Biochemist: Which surface of the target does this nanobody cover? The target is an anti-anti-sigma factor from Marinobacter.

Target sequence: MNSVADFDNDTGCLSFRGELTIYEANAASEHLCQAFASGGLRSVDLGGVTELDTAGLQILLLARRLEVSGSQTVALVNHSEAVREVFELAELEGQP

Starting binder: QVQLVESGGGLVQAGGSLRLSCAASGSDFRIFFMGWYRQAPGKQRELVAVIFSRTTEGYADSVEGRSTISSDNAKNTVYLQLSSLKPEDTAVYYCNAIVLSPSNILDADEYWGQGTQVTVSS

Predicted structure:
């Protein structure tokens, strides 16, 4: 029921909102894929993300590796507290 | 280590078709993204088509309706079928993969093939 993402063609910003978890993963992947394929994707705004699990995290890790024109990659911006918490926890647990 | 090998390029007349293949081999990494890019002489590398996870596909406007990306997960191979080829499709086509490490969820590696030349004559 939750809206997963909105893409603003003028700014190139894909905004995820609400929960970004295994239950939203297919829809989130579709939004990311379509925004990226359009050629206009520049950034992913995470300020509206209220919950993030491993499935959501993997989508974000994919997103930041996507090459846009000129060898630039998609930027992750505006991390919410929920997102920051997961990145910090994963960094601690996933250290090489 | 993952190695990407493109094949299927060549010389073709305008209006013709080609099927490009990108085979991934190496370690037991989970491939999360595979995509095709192309670069014409003097131009920046540009996206052609992508496949996320296994089934979610996307296409650049320049090839929409003239291309199909598909995968054979048993062979770790992604295909790009190009049809109605035009001289402006002439480029080196590169396969790209993003692979997630099973042992570190923050560890994603990016791999590129060496490219395959597609030349479309008028």
């Amino acid at each position: 029921m939750n809206s997963v993402a909105d893409f603003d063609n003028d700014t190139g910003c894909l905004s995820f909102r609400g929960e970004l978890t295994i239950y939203e993963a297919n829809a989130a992947s579709e939004h990311l894929c379509q925004a990226f394929a359009s050629g206009g994707l520049r950034s992913v705004d995470l300020g509206g993300v209220t919950e993030l699990d491993t499935a959501g995290l993997q989508i974000l890790l994919l997103a930041r590796r996507l090459e846009v024109s000129g060898s630039q990659t998609v930027a992750l911006v505006n991390h919410s507290e929920a997102v920051r918490e997961v990145f910090e926890l994963a960094e601690l647990e996933g250290q090489p | 280590q993952v190695q990407l090998v493109e094949s299927g390029g060549g010389l073709v007349q305008a209006g013709g078709s080609l099927r490009l293949s990108c085979a991934a081999s190496g370690s037991d990494f989970r491939i999360f993204f595979m995509g095709w890019y192309r670069q014409a002489p003097g131009k920046q590398r540009e996206l052609v088509a992508v496949i996320f996870s296994r089934t979610t596909e996307g296409y650049a406007d320049s090839v929409e309706g003239r291309s199909t990306i598909s995968s054979d997960n048993a062979k770790n191979t992604v295909y790009l079928q190009l049809s109605s080829l035009k001289p402006e499709d002439t480029a080196v086509y590169y396969c790209n993969a993003i692979v997630l490490s099973p042992s570190n969820i923050l560890d994603a590696d990016e791999y590129w093939g060496q490219g395959t030349q597609v030349t479309v004559s008028s």

Structural biologist: A largely helical face, including the target's Cys33, Phe36, Leu62 and Leu66, with charged Arg65 and Glu67 alongside. All structures and binding outcomes here are computed predictions, not measurements. Numbering runs sequentially along each chain, without an antibody scheme.

Biochemist: Each step mutates the current lead, the best binder so far. Does phenylalanine in place of Tyr59 improve the fit?

Structural biologist: No, predicted binding is about the same, so tyrosine stays. Either ring at this CDR2 position only grazes the target's Ala37, suggesting the hydroxyl adds little.

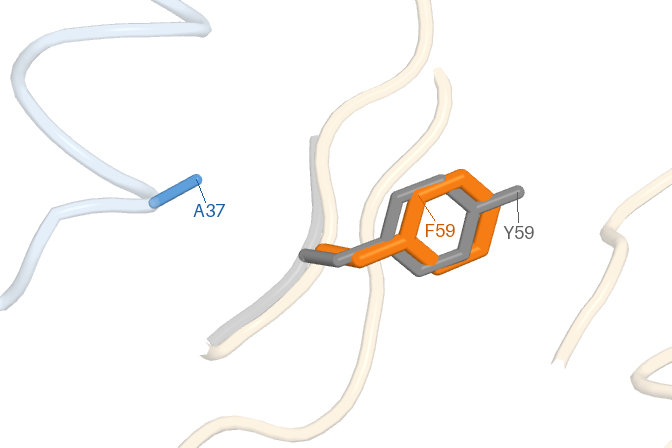
Phenylalanine (orange) in place of Tyr59 (gray), with target Ala37 (blue). In every panel, a dashed line is a polar contact in that particular model; the description keeps to bonds found in a majority of the models.

Biochemist: How do you rate isoleucine in place of Thr56?

Structural biologist: Beneficial, by prediction, and it is kept. This CDR2 residue still rests against the target's Glu30 and Cys33 and now reaches Ser29. A larger, nonpolar side chain probably covers that helix better.

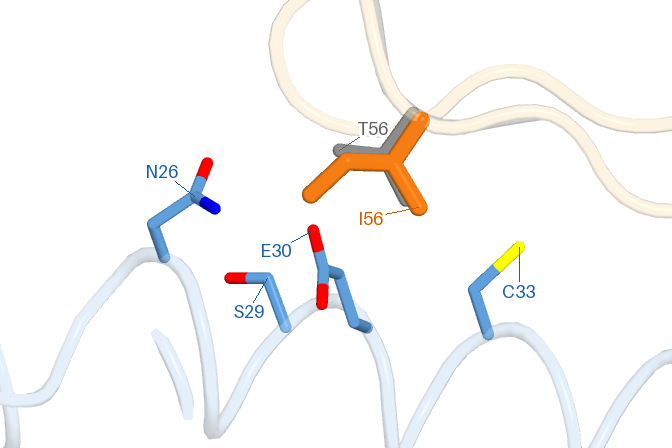
Isoleucine in place of Thr56, with target Ser29, Glu30 and Cys33.

Biochemist: Would valine in place of Phe32, with proline in place of Ile105, tighten or loosen the grip?

Structural biologist: Tighten it, in the model, and both carry forward. In CDR1, valine gives up packing against the target's Gln58 and only brushes Leu62. In CDR3, proline trades a light touch on target Leu57 for one on Ala90, while the binder's Leu106 settles against Leu57. That may help, but neither mutation can be credited alone.

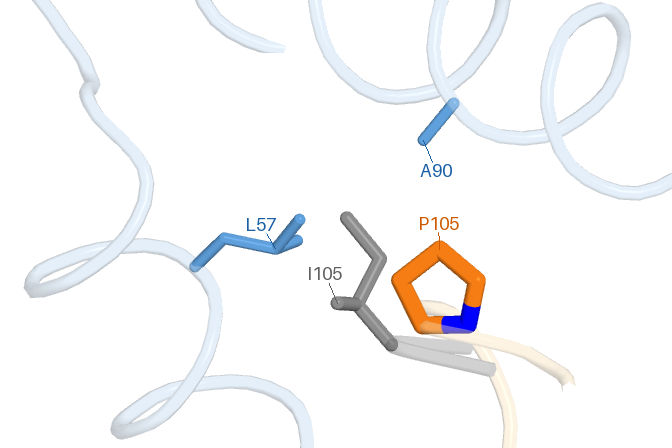
Proline in place of Ile105, with target Leu57 and Ala90.

Biochemist: Does leucine in place of Pro105 give the target a stronger partner?

Structural biologist: No, a predicted equivalent, so proline stays. Both skim the target's Leu61. Light contact with target Ala90 disappears, as does the binder's Leu106 packing against Leu57, at no evident cost.

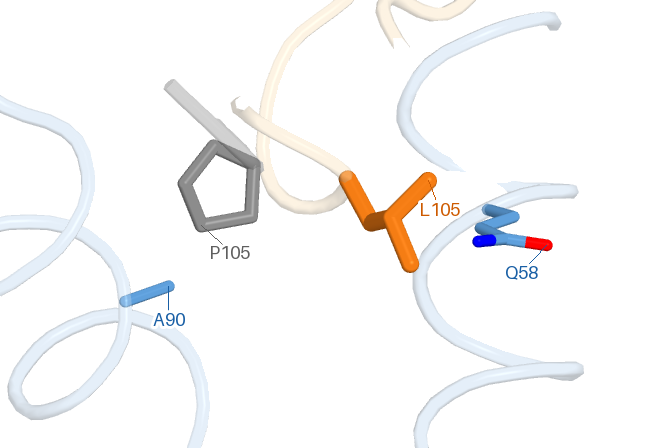
Leucine in place of Pro105, with target Gln58 and Ala90.

Biochemist: How would you classify tyrosine in place of Phe52?

Structural biologist: Sharply affinity-reducing, as computed. The CDR2 phenylalanine lies against the target's Leu32, Cys33, Leu62 and Leu66; tyrosine loses Leu32 and Leu66 and picks up Ser29. Its hydroxyl probably suits this greasy patch poorly. The binder's Glu110 also comes near the target's like-charged Glu67.

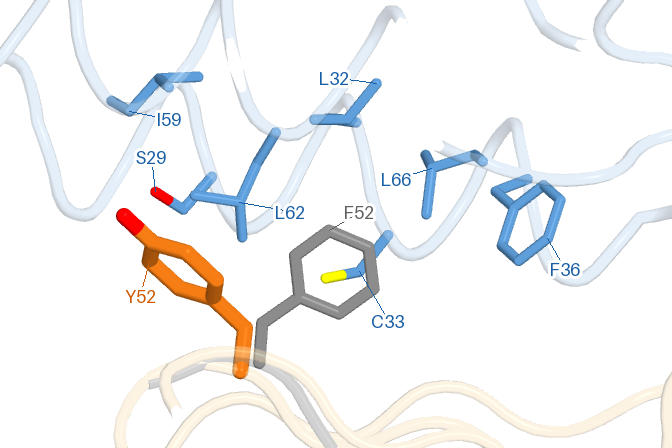
Tyrosine in place of Phe52, with target Ser29, Leu32, Cys33, Leu62 and Leu66.

Biochemist: Does isoleucine in place of Arg30 improve complementarity?

Structural biologist: No, modelled binding hardly moves, and arginine stays. This CDR1 residue only grazes the target's Gln58, and isoleucine finds no lasting contact.

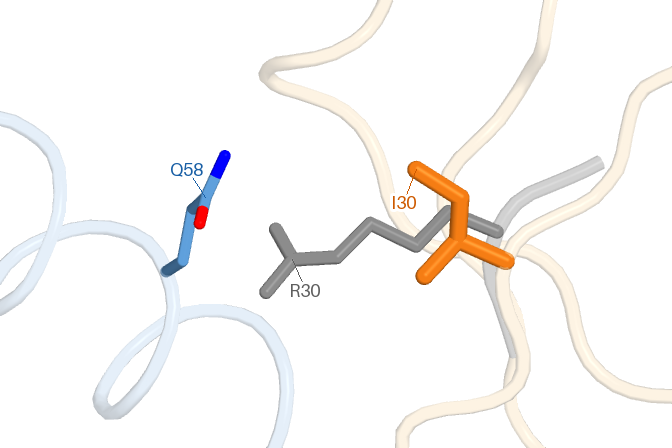
Isoleucine in place of Arg30, with target Gln58.

Biochemist: Rate this combination: leucine in place of Phe52, valine in place of Glu57 and tryptophan in place of Ala108.

Structural biologist: Harmful, the prediction says, so none is kept. Leucine holds only the target's Leu62, losing Leu32, Cys33 and Leu66. Valine and tryptophan preserve the backbone hydrogen bonds to target Gln34 and Arg65, respectively. Tryptophan adds packing against target Gln58 and Leu62, while the binder's Leu100 leaves Gln58. Thinner coverage by Leu52 is a plausible cause, though not isolated.

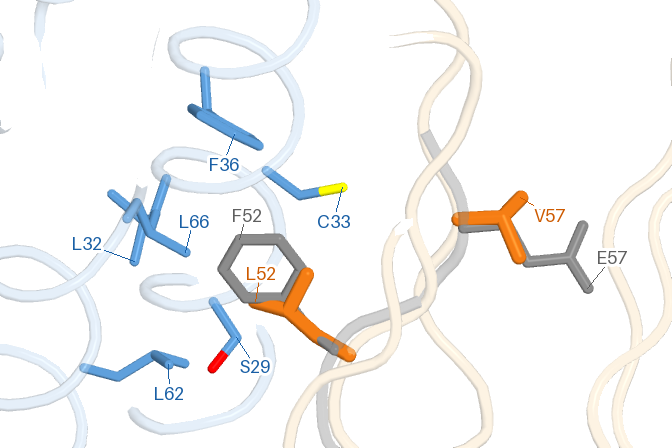
Leucine in place of Phe52 and valine in place of Glu57, with target Leu32, Cys33, Leu62 and Leu66.

Biochemist: Would lysine in place of Glu110 tighten or loosen the hold?

Structural biologist: It is predicted to tighten it, and joins the current lead. Glutamate at this CDR3 position merely brushes the target's Arg65. Lysine hydrogen-bonds to that residue's backbone and forms a salt bridge with target Glu67, whose backbone gains a hydrogen bond from the binder's Tyr37. Pairing opposite charges probably explains the gain, even though the binder's Leu106 slips off target Leu57.

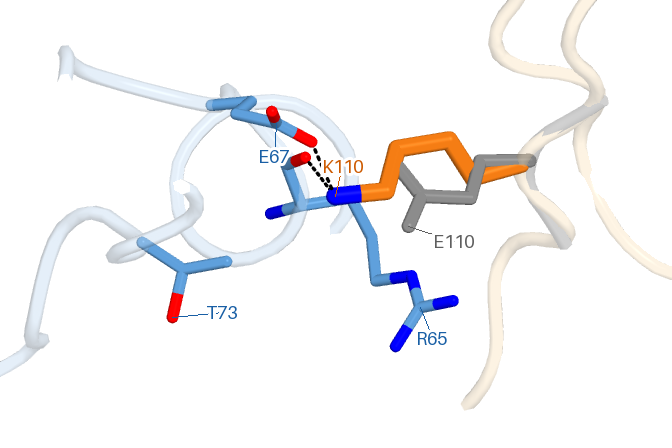
Lysine in place of Glu110, with target Arg65 and Glu67.

Biochemist: Do aspartate in place of Phe52, threonine in place of Gly58 and phenylalanine in place of Ile98 make a stronger partner?

Structural biologist: No, a far weaker one in the model, and the binder shifts position. Aspartate hydrogen-bonds to the target's Ser29 and keeps Cys33, but abandons Leu32, Phe36, Leu62 and Leu66. Threonine loses glycine's faint contacts, while Phe98 reaches target Phe36 as the binder's Phe33 leaves it. A charge in the hydrophobic patch is the likeliest of three suspects.

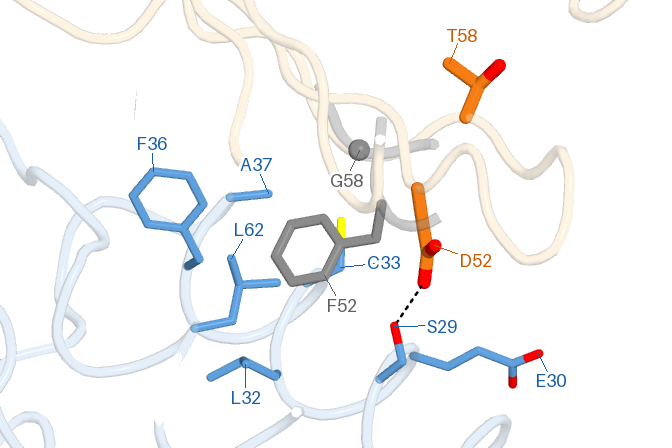
Aspartate in place of Phe52 and threonine in place of Gly58, with target Ser29, Cys33, Phe36 and Ala37.

Biochemist: Is valine in place of Pro102 affinity-enhancing, affinity-reducing or neutral?

Structural biologist: Neutral, as computed, so proline remains. Neither residue holds a steady target contact from this part of CDR3. The binder's Leu106 loses target Arg64, Phe87 and Glu91, and the contacts don't explain why that costs so little.

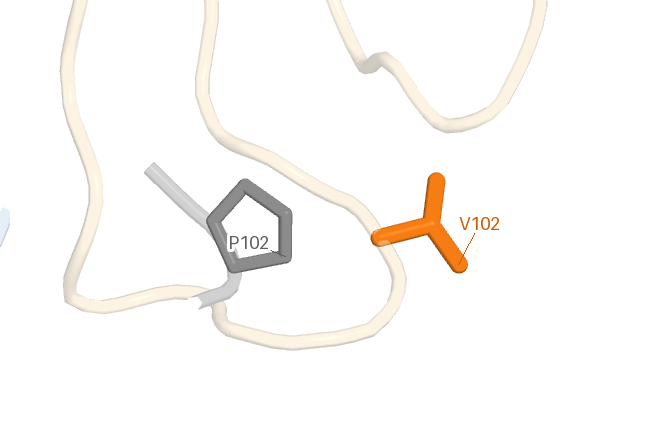
Valine in place of Pro102, with the earlier binder overlaid on the new pose.

Biochemist: In the current lead, does leucine in place of Pro105 improve the fit?

Structural biologist: No, expected binding is again about level, and proline stays. Both now lean on the target's Ala90, so the longer side chain seems to add nothing.

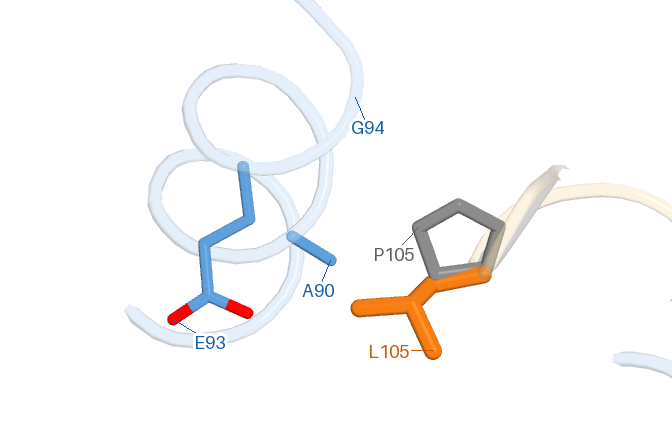
Leucine in place of Pro105, with target Ala90, Glu93 and Gly94.

Biochemist: How do tyrosine in place of Gly58, valine in place of Tyr59 and glutamate in place of Asp107 rate together?

Structural biologist: Very harmful to predicted binding. Tyr58 presses on the target's Cys33 and Ala37, which glycine only skims, Val59 loses Ala37, and the binder's Val50 comes off target Phe36. Glu107, like aspartate, touches the target only lightly. Added bulk may disturb how CDR2 sits, but the mutations aren't separated.

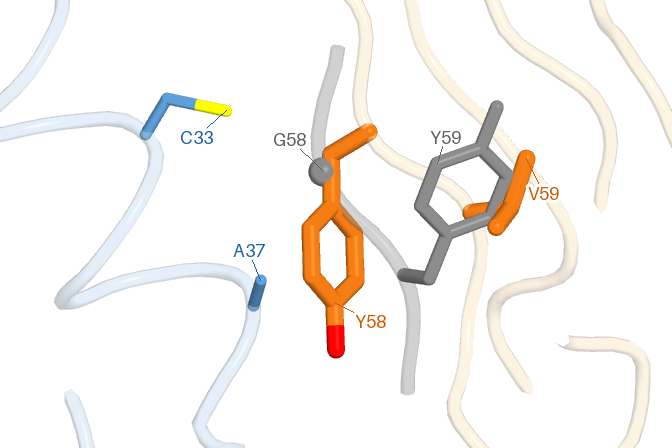
Tyrosine in place of Gly58 and valine in place of Tyr59, with target Cys33 and Ala37.

Biochemist: Would tyrosine in place of Lys110 tighten or loosen the grip?

Structural biologist: Loosen it, by prediction. Tyrosine lies against the target's Arg65 but forfeits the hydrogen bond to its backbone and the salt bridge to Glu67. The binder's Tyr37 also loses its hydrogen bond to Glu67. With lysine ahead of both glutamate and tyrosine, positive charge appears to matter here.

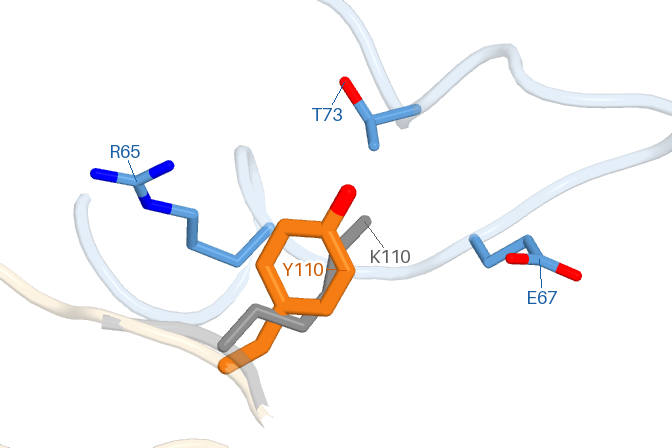
Tyrosine in place of Lys110, with target Arg65 and Glu67.

Biochemist: Does tyrosine in place of Ala108 offer a stronger partner than the current lead?

Structural biologist: No, an equivalent one as modelled, so alanine stays. Tyrosine keeps the backbone hydrogen bond to the target's Arg65, adds one to Gln58's backbone and covers Leu61, Leu62 and Arg65. But the binder's Val32 and Phe33 lose Leu62, and its Leu100 loses Gln58, so gains and losses may cancel.

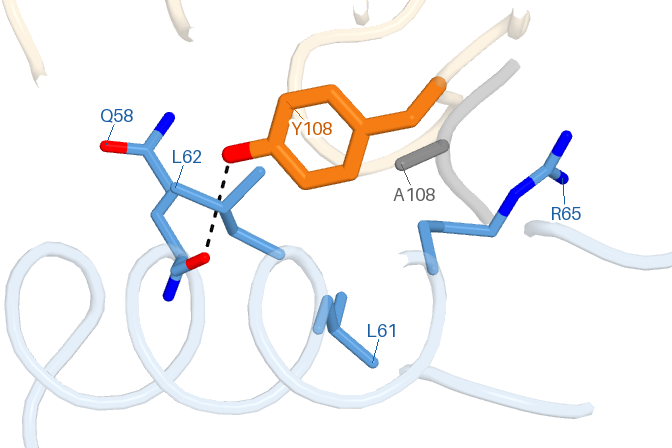
Tyrosine in place of Ala108, with target Gln58, Leu61, Leu62 and Arg65.

Biochemist: Which class does tryptophan in place of Phe52 fall into?

Structural biologist: Affinity-reducing, in the prediction. Tryptophan retains most of phenylalanine's contacts but exchanges the target's Phe36 for Ser29. The larger ring probably fits the patch less snugly.

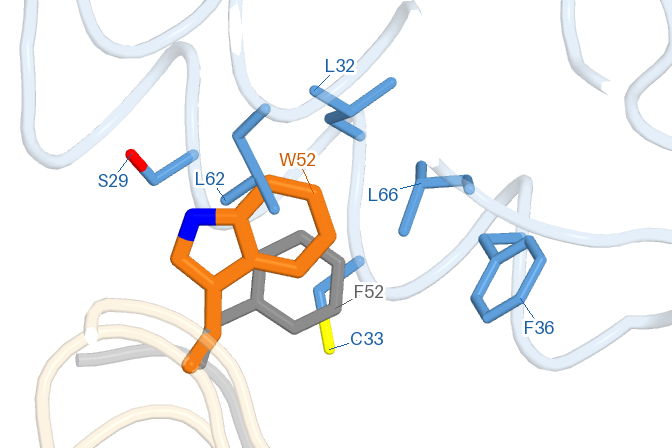
Tryptophan in place of Phe52, with target Ser29, Leu32, Phe36 and Leu62.

Biochemist: Do alanine in place of Val50, methionine in place of Phe52 and glycine in place of Asp107 improve complementarity?

Structural biologist: Yes, predicted binding improves, and all three are kept. Methionine matches phenylalanine's reach across the target's Leu32, Cys33, Phe36, Leu62 and Leu66, while alanine eases away from Phe36. Glycine drops a faint contact with target Leu61, and the binder's Leu106 regains target Leu57. Flexible methionine may settle better beside a smaller neighbor, but the credit belongs to the set.

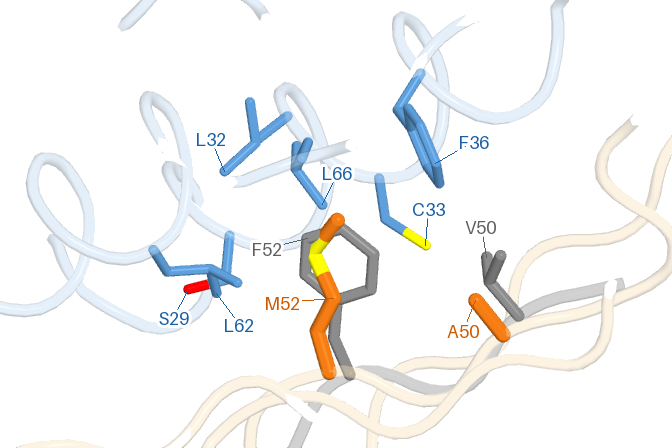
Methionine in place of Phe52 and alanine in place of Val50, with target Leu32, Cys33, Phe36, Leu62 and Leu66.

Biochemist: What is your rating for leucine in place of Arg30?

Structural biologist: Most likely neutral, going by the model, and arginine stays. Its hydrogen bond to the target's Gln58, present in the current lead, gives way to a glancing contact, so that bond seems to contribute little.

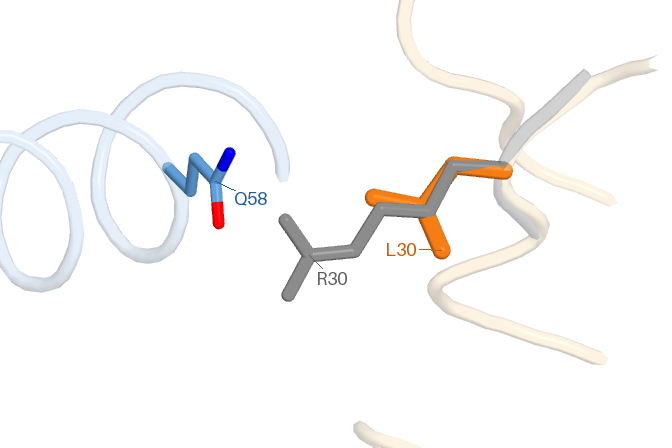
Leucine in place of Arg30, with target Gln58.

Biochemist: Would leucine in place of Ile98 tighten or loosen the hold?

Structural biologist: It is expected to loosen it. Both isomers meet the target's Leu62, Arg65 and Leu66, but farther along CDR3, Pro105 loses target Ala90 and Gly94, and Leu106 loses target Leu57. Isoleucine's branching may help position the loop.

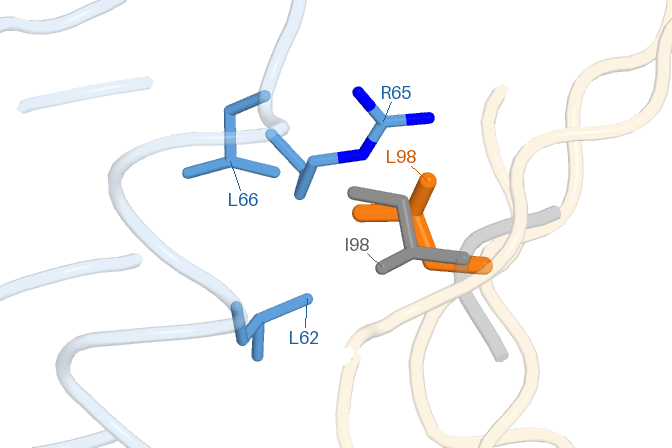
Leucine in place of Ile98, with target Leu62, Arg65 and Leu66.

Biochemist: Which design comes out best overall?

Structural biologist: The one carrying Val32, Ala50, Met52, Ile56, Pro105, Gly107 and Lys110. Its predicted binding is far better than the starting binder's, and its interface is modelled confidently.

Final binder: QVQLVESGGGLVQAGGSLRLSCAASGSDFRIVFMGWYRQAPGKQRELVAAIMSRTIEGYADSVEGRSTISSDNAKNTVYLQLSSLKPEDTAVYYCNAIVLSPSNPLGADKYWGQGTQVTVSS

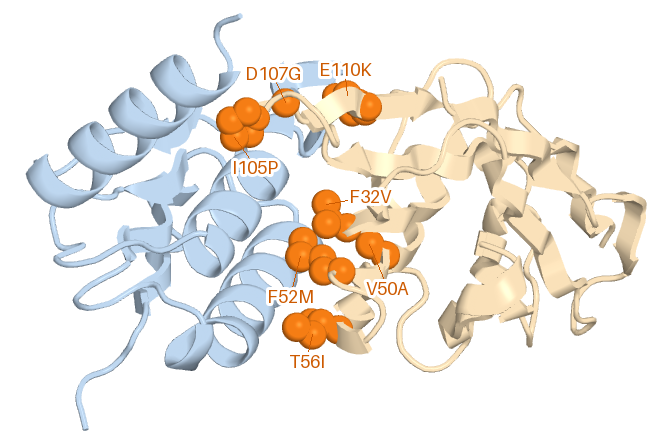
The final complex, with the target pale blue, the binder pale orange and the mutated side chains as orange spheres.

Biochemist: What does this target want from a binder?

Structural biologist: The predictions favor nonpolar coverage of the target's Phe36, Leu62 and Leu66 patch by the binder's Phe33, Leu47, Ile98 and position 52. There, phenylalanine serves, as does methionine accompanied by Ala50 and Gly107. They also favor isoleucine at binder position 56, and lysine at 110, joining framework Tyr37, Arg45 and Trp112 around the target's Glu67. The binder's Leu106 and Ala108 add packing and backbone hydrogen bonds, while positions 30, 102 and 105 tolerate the substitutions tried.

They disfavor tyrosine or tryptophan at binder position 52, leucine at 98, and glutamate or tyrosine at 110. Leucine or aspartate at 52 and larger residues replacing Gly58 also look risky, though that evidence comes only from combined mutations.